# Shaping a minibinder for Golgi phosphoprotein 3

A tryptophan on a loop stands out among the leucine-rich helices at this site on Golgi phosphoprotein 3 (GPP34) from Streptosporangiaceae.

The target sequence, possibly a single domain: MHDNSTGRIRLHARLAGLGLAAAILGELMLTGRTTVGLAAGQIRLVVLDTTPPEDALVRTALGHIIAEPSHRFHTWLQFFARTALADVAARMTAEGLLRPPGGRLSRRQAPADVNVAAWPGGRVNLAIQRGERLNVQDSVLLGLLVATGGNRLVLWEQSPKYFADSIAALPAPLRELIAQTEAAVGDSIISRR

The starting binder, 63 residues long: MSEEEKRIRKIVKEFPPSLRGDIGDFQLIYVLLSYALGSKYVKKALEWYKLVIKVIEEVDKEE

A model of the two together, with the target as the first chain:
Amino acid sequence: MHDNSTGRIRLHARLAGLGLAAAILGELMLTGRTTVGLAAGQIRLVVLDTTPPEDALVRTALGHIIAEPSHRFHTWLQFFARTALADVAARMTAEGLLRPPGGRLSRRQAPADVNVAAWPGGRVNLAIQRGERLNVQDSVLLGLLVATGGNRLVLWEQSPKYFADSIAALPAPLRELIAQTEAAVGDSIISRR
Amino acid sequence: MSEEEKRIRKIVKEFPPSLRGDIGDFQLIYVLLSYALGSKYVKKALEWYKLVIKVIEEVDKEE
């Protein structure tokens, strides 16, 4: 209540919300349900396939887009960002991957695993160190980390050329997703005064 | 202590104590993004997150 970290948690929650909203929209693009189009000078989501995704969060997002297809991409990103963190966290909690709010994951088994190379951040970090090409999903993940500023706290090395090359190799809709996320993050930071 | 744990400690110690929570917050964000993007490695990402939180707590107690 008097904690300076409360202000930091709120800022990170907004950035996480934007990144997670972008990830949900990215999943729709990766599975062929939506793409990006230009209409009347505005970037919009375009529905390509209404087949319901198996994941409930992604399915619900698609349902919103189908019901109101005229909104700008930016509007969808902001709309989903309002609840994305809570929704994803709640889903992970229901699956037993996270503990309920106010609690922590059990630490009875100490994380003494010497082979953490399967760590998702380790995969991306190793690819950067080796100059290896990421798959599309990991490239989107990298792009979103960079767009939200999280790369500085997650990645061992900062390689702007590698980041730019990885993002440039993405299909155009996913490149636009990352660009729109970066813009939304910038707006969010400026409006915090 | 594992090689990854040693690396995490080095990174954590490079930050002032007031900013170490940001490391944990962004690791959690990374787990959430991995989950949302359908990564098959999400359980490993959670194990990594637990390790980062453990190290942050240990470093904070040492100081």

All structures and outcomes here are computed predictions, not laboratory measurements. Each trial mutates the binder, beginning from the best design so far, and is judged against that design.

## Trial 1

Q: Does the binder bind the target better with Gln27Glu/Leu32Val/Ser39Asn?

A: No, it is predicted to bind worse. Helix 2 gains a negative charge and a shorter hydrophobic side chain, while the following loop gains an amide. Neither this variant nor the starting design can be placed reliably on the target, so contacts cannot explain the result.

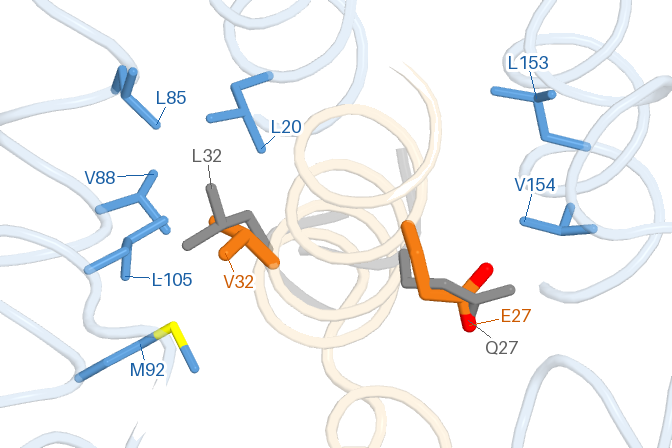
Leu32Val and Gln27Glu, with old side chains gray, new ones orange, and target residues, including Leu20, Val88 and Val154, blue. These views use one predicted model apiece and draw its polar contacts as dashes; a bond that most other predictions lack is treated as absent in the text.

## Trial 2

Q: Is Asp25Gln/Tyr30Arg/Trp48Lys an improvement over the best design so far?

A: No, it is a predicted step backward. Helix 2 loses an acid, and aromatic rings on helices 2 and 3 become flexible, positively charged chains. Losing nonpolar surface may hurt, but the binder's placement is too uncertain to tell.

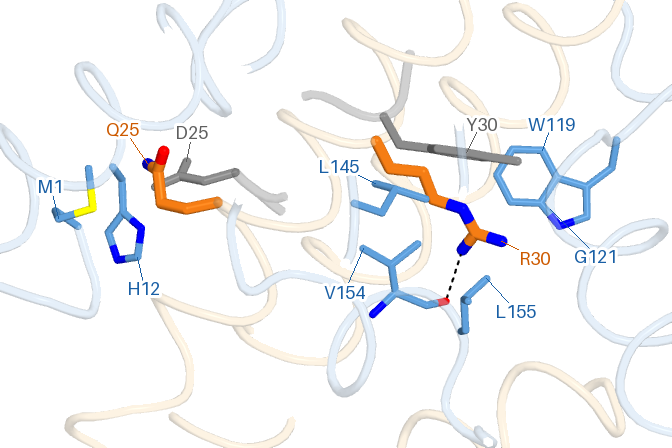
Tyr30Arg and Asp25Gln, with target residues His12, Trp119 and Val154.

## Trial 3

Q: Where does Leu33Ile/Leu37Gly/Leu46Trp belong: stronger binder, weaker binder, or no change?

A: Weaker binder, as modelled. Glycine can loosen the end of helix 2, isoleucine branches closer to the backbone than leucine, and tryptophan adds bulk to helix 3. With no dependable pose, any of them could be responsible.

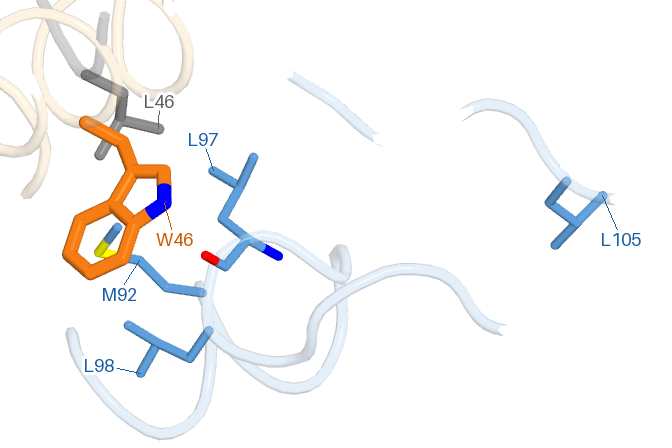
Leu46Trp, with target residues Met92, Leu97 and Leu98.

## Trial 4

Q: Is Tyr30Ser/Leu46Ile/Trp48Arg affinity-enhancing, affinity-reducing, or affinity-neutral?

A: Affinity-reducing, by prediction. A ring on helix 2 shrinks to a small polar group, while helix 3 has a leucine reshaped and a tryptophan exchanged for a charge. Their target partners remain unresolved, and the starting design stays.

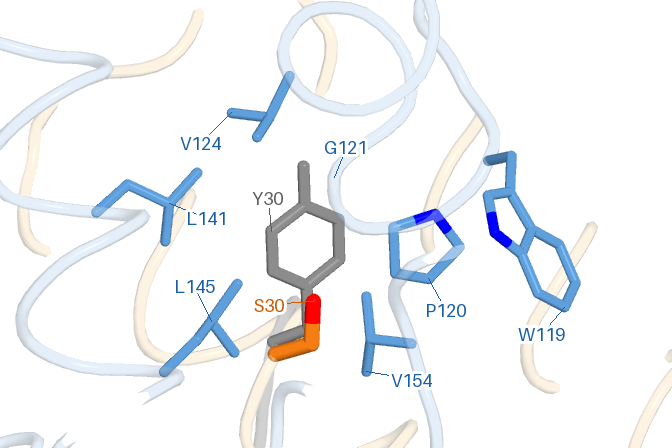
Tyr30Ser, with target residues Trp119, Leu141 and Leu145.

## Trial 5

Q: Does Leu33Ile/Leu37Glu make the binder bind better?

A: No, computed binding is worse. Both mutations replace leucines on helix 2, one with an isomer and one with an acid. Glutamate is costly to bury without a partner, though no trustworthy pose shows whether that happens here.

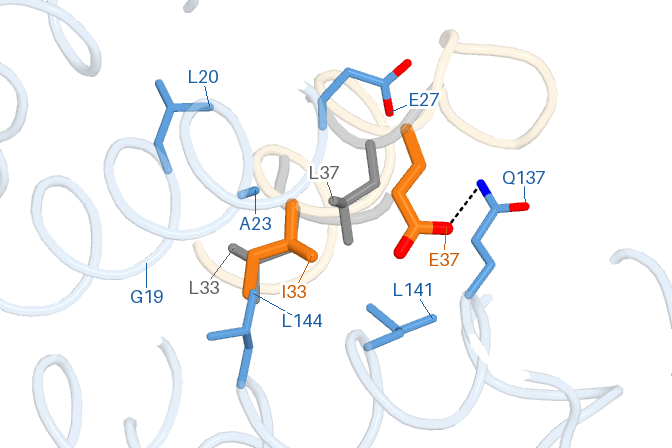
Leu37Glu and Leu33Ile, with target residues Ala23, Glu27 and Leu141.

## Trial 6

Q: Does Lys43Arg/Leu46Gln improve on the best design so far?

A: No, the prediction is a step backward. On helix 3, position 43 keeps its positive charge while position 46 turns polar. The latter is the bigger chemical change, but the two are not separated and the docking is uncertain.

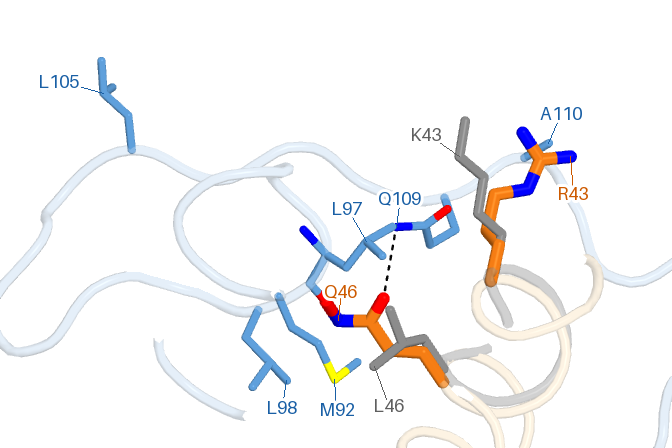
Leu46Gln and Lys43Arg, with target residues Met92, Leu97 and Gln109.

## Trial 7

Q: Which bin fits Leu32Phe/Leu37His/Ile53Asp: stronger, weaker, or unchanged?

A: Weaker, according to the prediction. Two helix 2 leucines become rings, and helix 3 swaps isoleucine for aspartate, a charged residue that forms helices poorly. There are no reliable contacts to interpret.

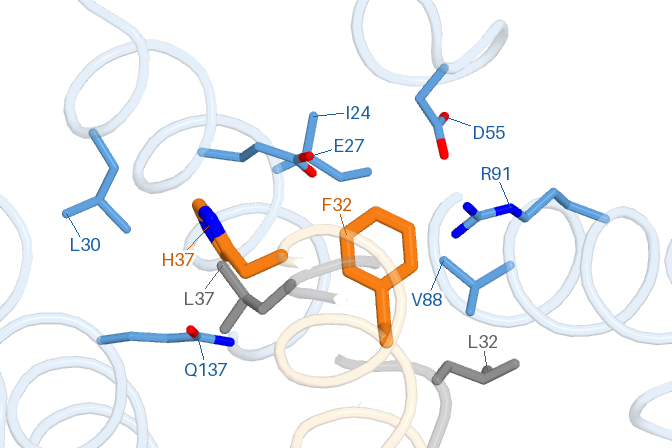
Leu32Phe and Leu37His, with the old binder overlaid on the new pose and target residues Ile24, Glu27 and Val88.

## Trial 8

Q: Does Leu32Ile/Tyr35Gln/Lys44Thr enhance affinity, reduce it, or leave it alone?

A: It reduces predicted affinity. Helix 2 loses an aromatic ring, and helices 2 and 3 each gain a beta-branched residue, which tends to suit a helix less well. The binder still finds no settled position.

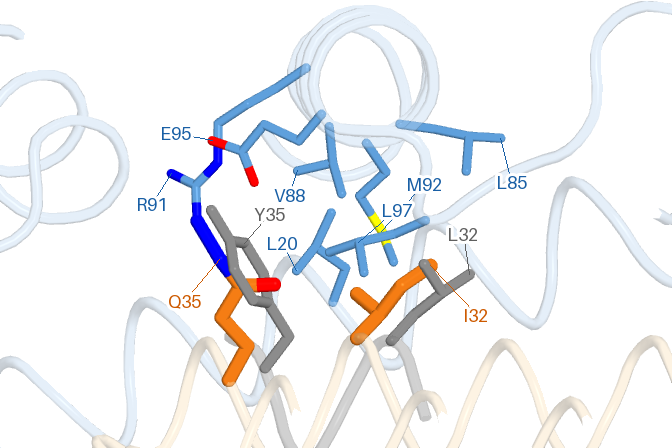
Tyr35Gln and Leu32Ile, with target residues Val88, Arg91 and Glu95.

## Trial 9

Q: Is binding better with Tyr30Leu/Leu33Val/Tyr35Leu?

A: No, it is expected to be worse. Helix 2 stays hydrophobic, but all three side chains shrink and two hydroxyls disappear. Shorter reach is a possible cause, with no firm pose to support it.

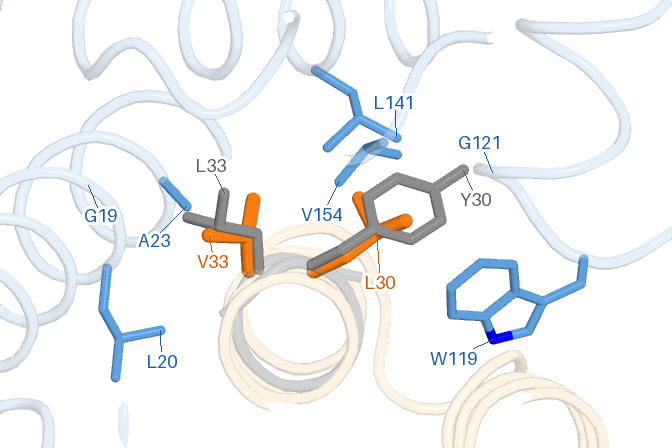
Tyr30Leu and Leu33Val, with target residues Leu20, Trp119 and Leu141.

## Trial 10

Q: Is the Leu33Ile/Ala36Glu/Trp48Lys variant an improvement?

A: No, it is modelled as a step backward. Alongside the reshaped leucine, charges replace a small alanine on helix 2 and a large ring on helix 3. The interface is too poorly defined to assign a cause.

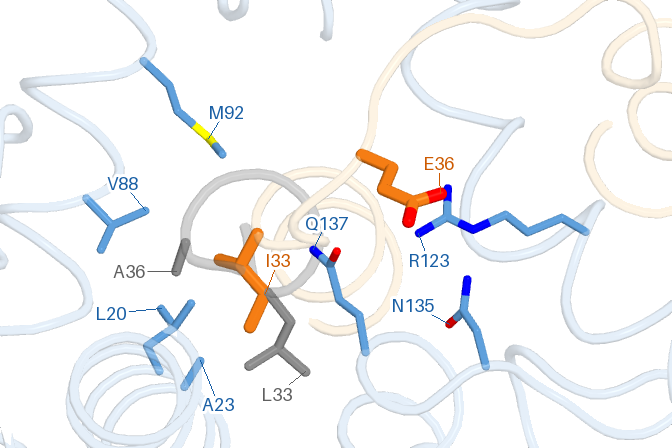
Leu33Ile and Ala36Glu, with target residues Leu20, Ala23 and Gln137.

## Trial 11

Q: Does Ile29Thr/Leu37Asn/Ile53Tyr give a stronger binder, a weaker one, or no change?

A: A weaker one, as computed. Two hydrophobic positions on helix 2 turn polar, and helix 3 gains a ring. No credible pose explains the loss, and the starting design remains the best design so far.

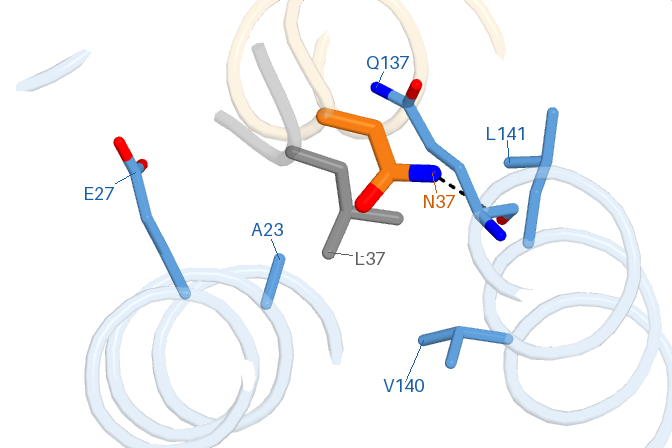
Leu37Asn, with target residues Ala23, Gln137 and Val140.

## Trial 12

Q: How would you categorise Leu33Met/Leu51Met: affinity-enhancing, affinity-reducing, or affinity-neutral?

A: Affinity-enhancing, by a large predicted margin. Where the starting design has no clear placement, this binder has a defined interface. Its Met33, on helix 2, nestles against the target's Gly19, Leu20, Ala23, Leu141, Leu144 and Leu145. Its Met51, on helix 3, makes no consistent contact with the target.

Methionine is longer and more flexible than leucine and has no branch, so it may reach between the target's leucines toward the small glycine and alanine. The contacts point to position 33, although this trial does not isolate it. Both mutations carry forward.

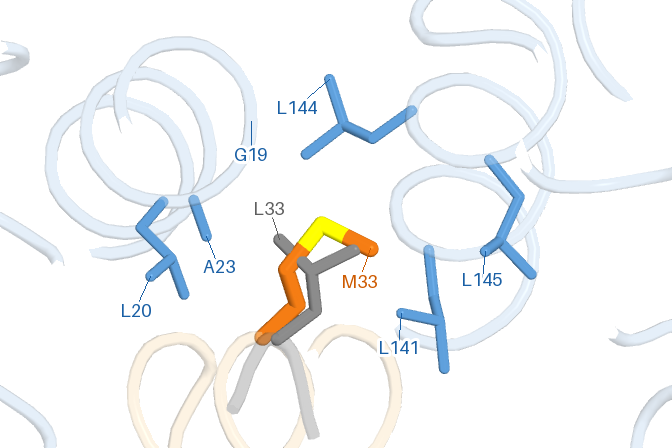
Leu33Met, with target residues Gly19, Leu20, Ala23, Leu141, Leu144 and Leu145.

## Trial 13

Q: Does the binder hold the target better with Phe15Tyr?

A: No, predicted binding is worse. In the loop after helix 1, either ring rests on the target's Leu153, and tyrosine adds a hydrogen bond to the backbone of the target's Arg152. These contacts do not explain the loss, but they show that an extra hydrogen bond need not mean a better design. The mutation is not kept in this trial.

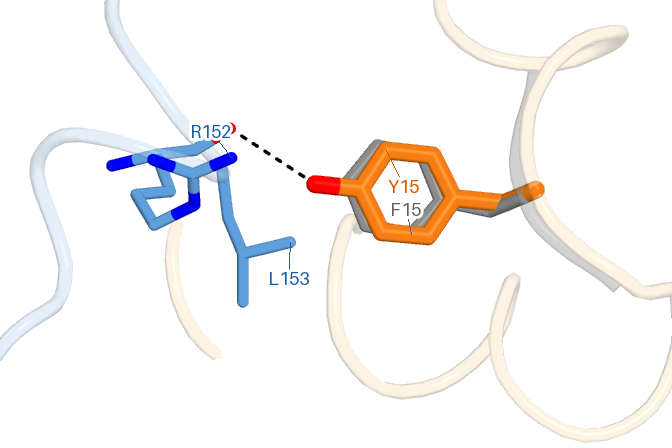
Phe15Tyr, with target residues Arg152 and Leu153.

## Trial 14

Q: Is Phe15Tyr/Tyr41Asn/Trp48Tyr an improvement over the best design so far?

A: Yes, a large predicted improvement. Binder position 15 stays against the target's Leu153. In the loop before helix 3, Tyr41 lies against the target's Trp119 and Arg123; its replacement, Asn41, keeps the Trp119 contact, touches the target's Ala118 and hydrogen-bonds to that residue's backbone. On helix 3, Trp48 meets the target's Gly121 and Trp156, whereas Tyr48 covers the target's Val114, Val116 and Trp119 and hydrogen-bonds to Trp156.

Elsewhere, the binder's Glu4 and Ser39 gain contact with the target's Trp156 and Pro120, respectively. The binder's Ser18 loses a backbone hydrogen bond to the target's Arg8, and binder Gln27 leaves target Val154.

The smaller side chains at 41 and 48 may fit more closely around the target's Trp119. Since Phe15Tyr alone is unfavorable, the gain probably depends on one or both of them. All three mutations carry forward.

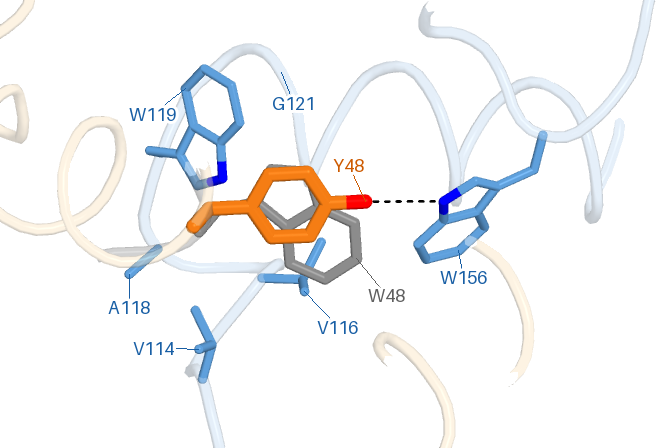
Trp48Tyr, with target residues Val114, Val116, Trp119 and Trp156.

## Trial 15

Q: Where would you sort Asp22Trp/Asn41Met: stronger binder, weaker binder, or no change?

A: A far weaker binder, by prediction. Asp22, on helix 2, forms a salt bridge with the target's Arg8 and a hydrogen bond with its His12. Tryptophan loses both, though it still touches the target's His12 and Leu153. Likewise, the binder's Met41 stays against the target's Ala118 and Trp119 but gives up the backbone hydrogen bond.

The binder's Met33 gains contact with the target's Ala23 in this comparison, yet packing apparently cannot replace the lost polar pairings. The cost of each mutation is unknown, and neither is kept.

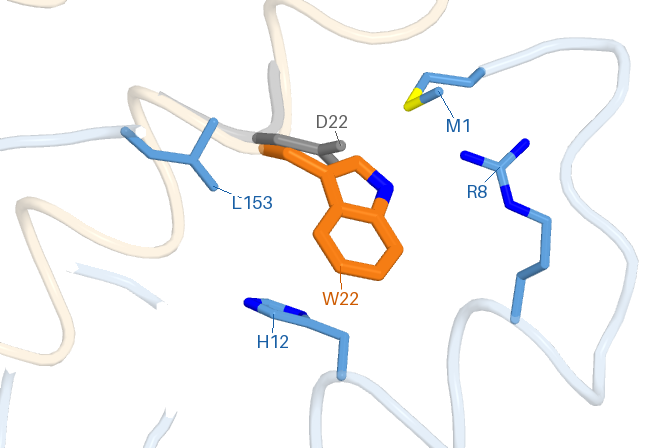
Asp22Trp, with target residues Arg8, His12 and Leu153.

## Trial 16

Q: Is Met51Leu affinity-enhancing, affinity-reducing, or affinity-neutral?

A: Affinity-enhancing, as modelled. On helix 3, methionine only grazes the target's Val114, while the restored leucine sits against it. The compact, branched side chain may match this valine better. The result also suggests that Leu33Met drives the gain in trial 12. Leu51 carries forward.

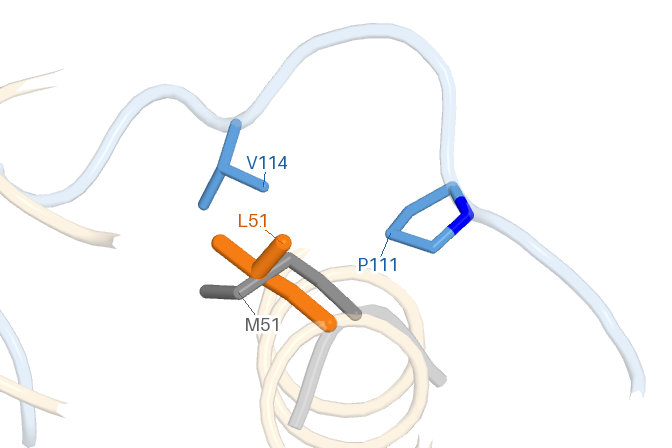
Met51Leu, with target residues Pro111 and Val114.

## Trial 17

Q: Does the binder bind better with Val31Phe/Ser34Trp/Gly38Ala?

A: No, it is predicted to bind far worse. Before the change, Val31 on helix 2 has no lasting target contact, nearby Ser34 touches the target's Leu141, and Gly38 in the next loop brushes the target's Glu27 and Gln137. With all three enlarged, the binder can no longer be placed reliably. Crowding by tryptophan at 34 is a plausible cause, but the others may contribute. None is kept.

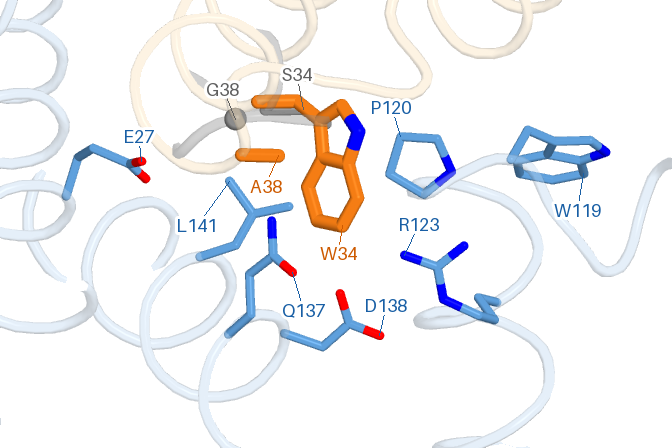
Ser34Trp and Gly38Ala, with target residues Glu27, Gln137 and Leu141.

## What this target wants

The best design overall comes from trial 16 and carries Phe15Tyr/Leu33Met/Tyr41Asn/Trp48Tyr. It is predicted to bind far better than the start, with a confidently modelled interface.

Its sequence: MSEEEKRIRKIVKEYPPSLRGDIGDFQLIYVLMSYALGSKNVKKALEYYKLVIKVIEEVDKEE

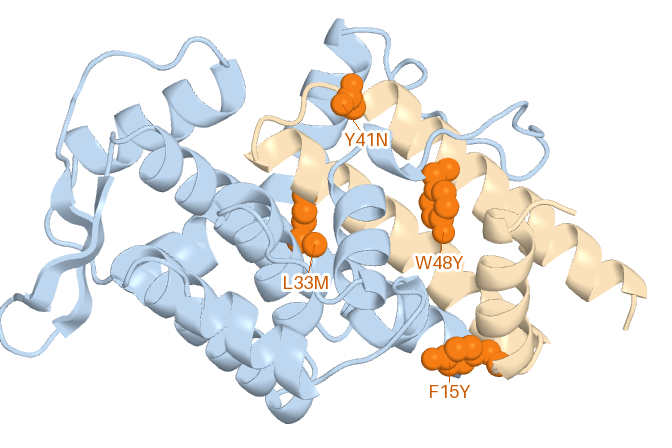
The final complex, with the target pale blue, the binder pale orange, and side chains that differ from the start as orange spheres.

The predictions favor a largely hydrophobic helix 2, with flexible Met33 reaching the target patch around Gly19, Ala23 and Leu141. The binder's Phe26, Tyr30, Leu32, Tyr35 and Leu37 broaden that surface, and Tyr35 also hydrogen-bonds to the target's Glu95. Near the start of this helix they favor acids, pairing binder Asp22 with target Arg8 and binder Asp25 with target His12.

Further along the binder, they favor Asn41 and Tyr48 as a pair, offering hydrogen bonds to the target's Ala118 backbone and Trp156, and leucine at 51 against the target's Val114.

They disfavor Phe15Tyr on its own, trading the polar residues at 22 and 41 for hydrophobic ones together, and enlarging 31, 34 and 38 at once. The favored binder matches side-chain shape to the nonpolar patches and keeps the polar pairings around them.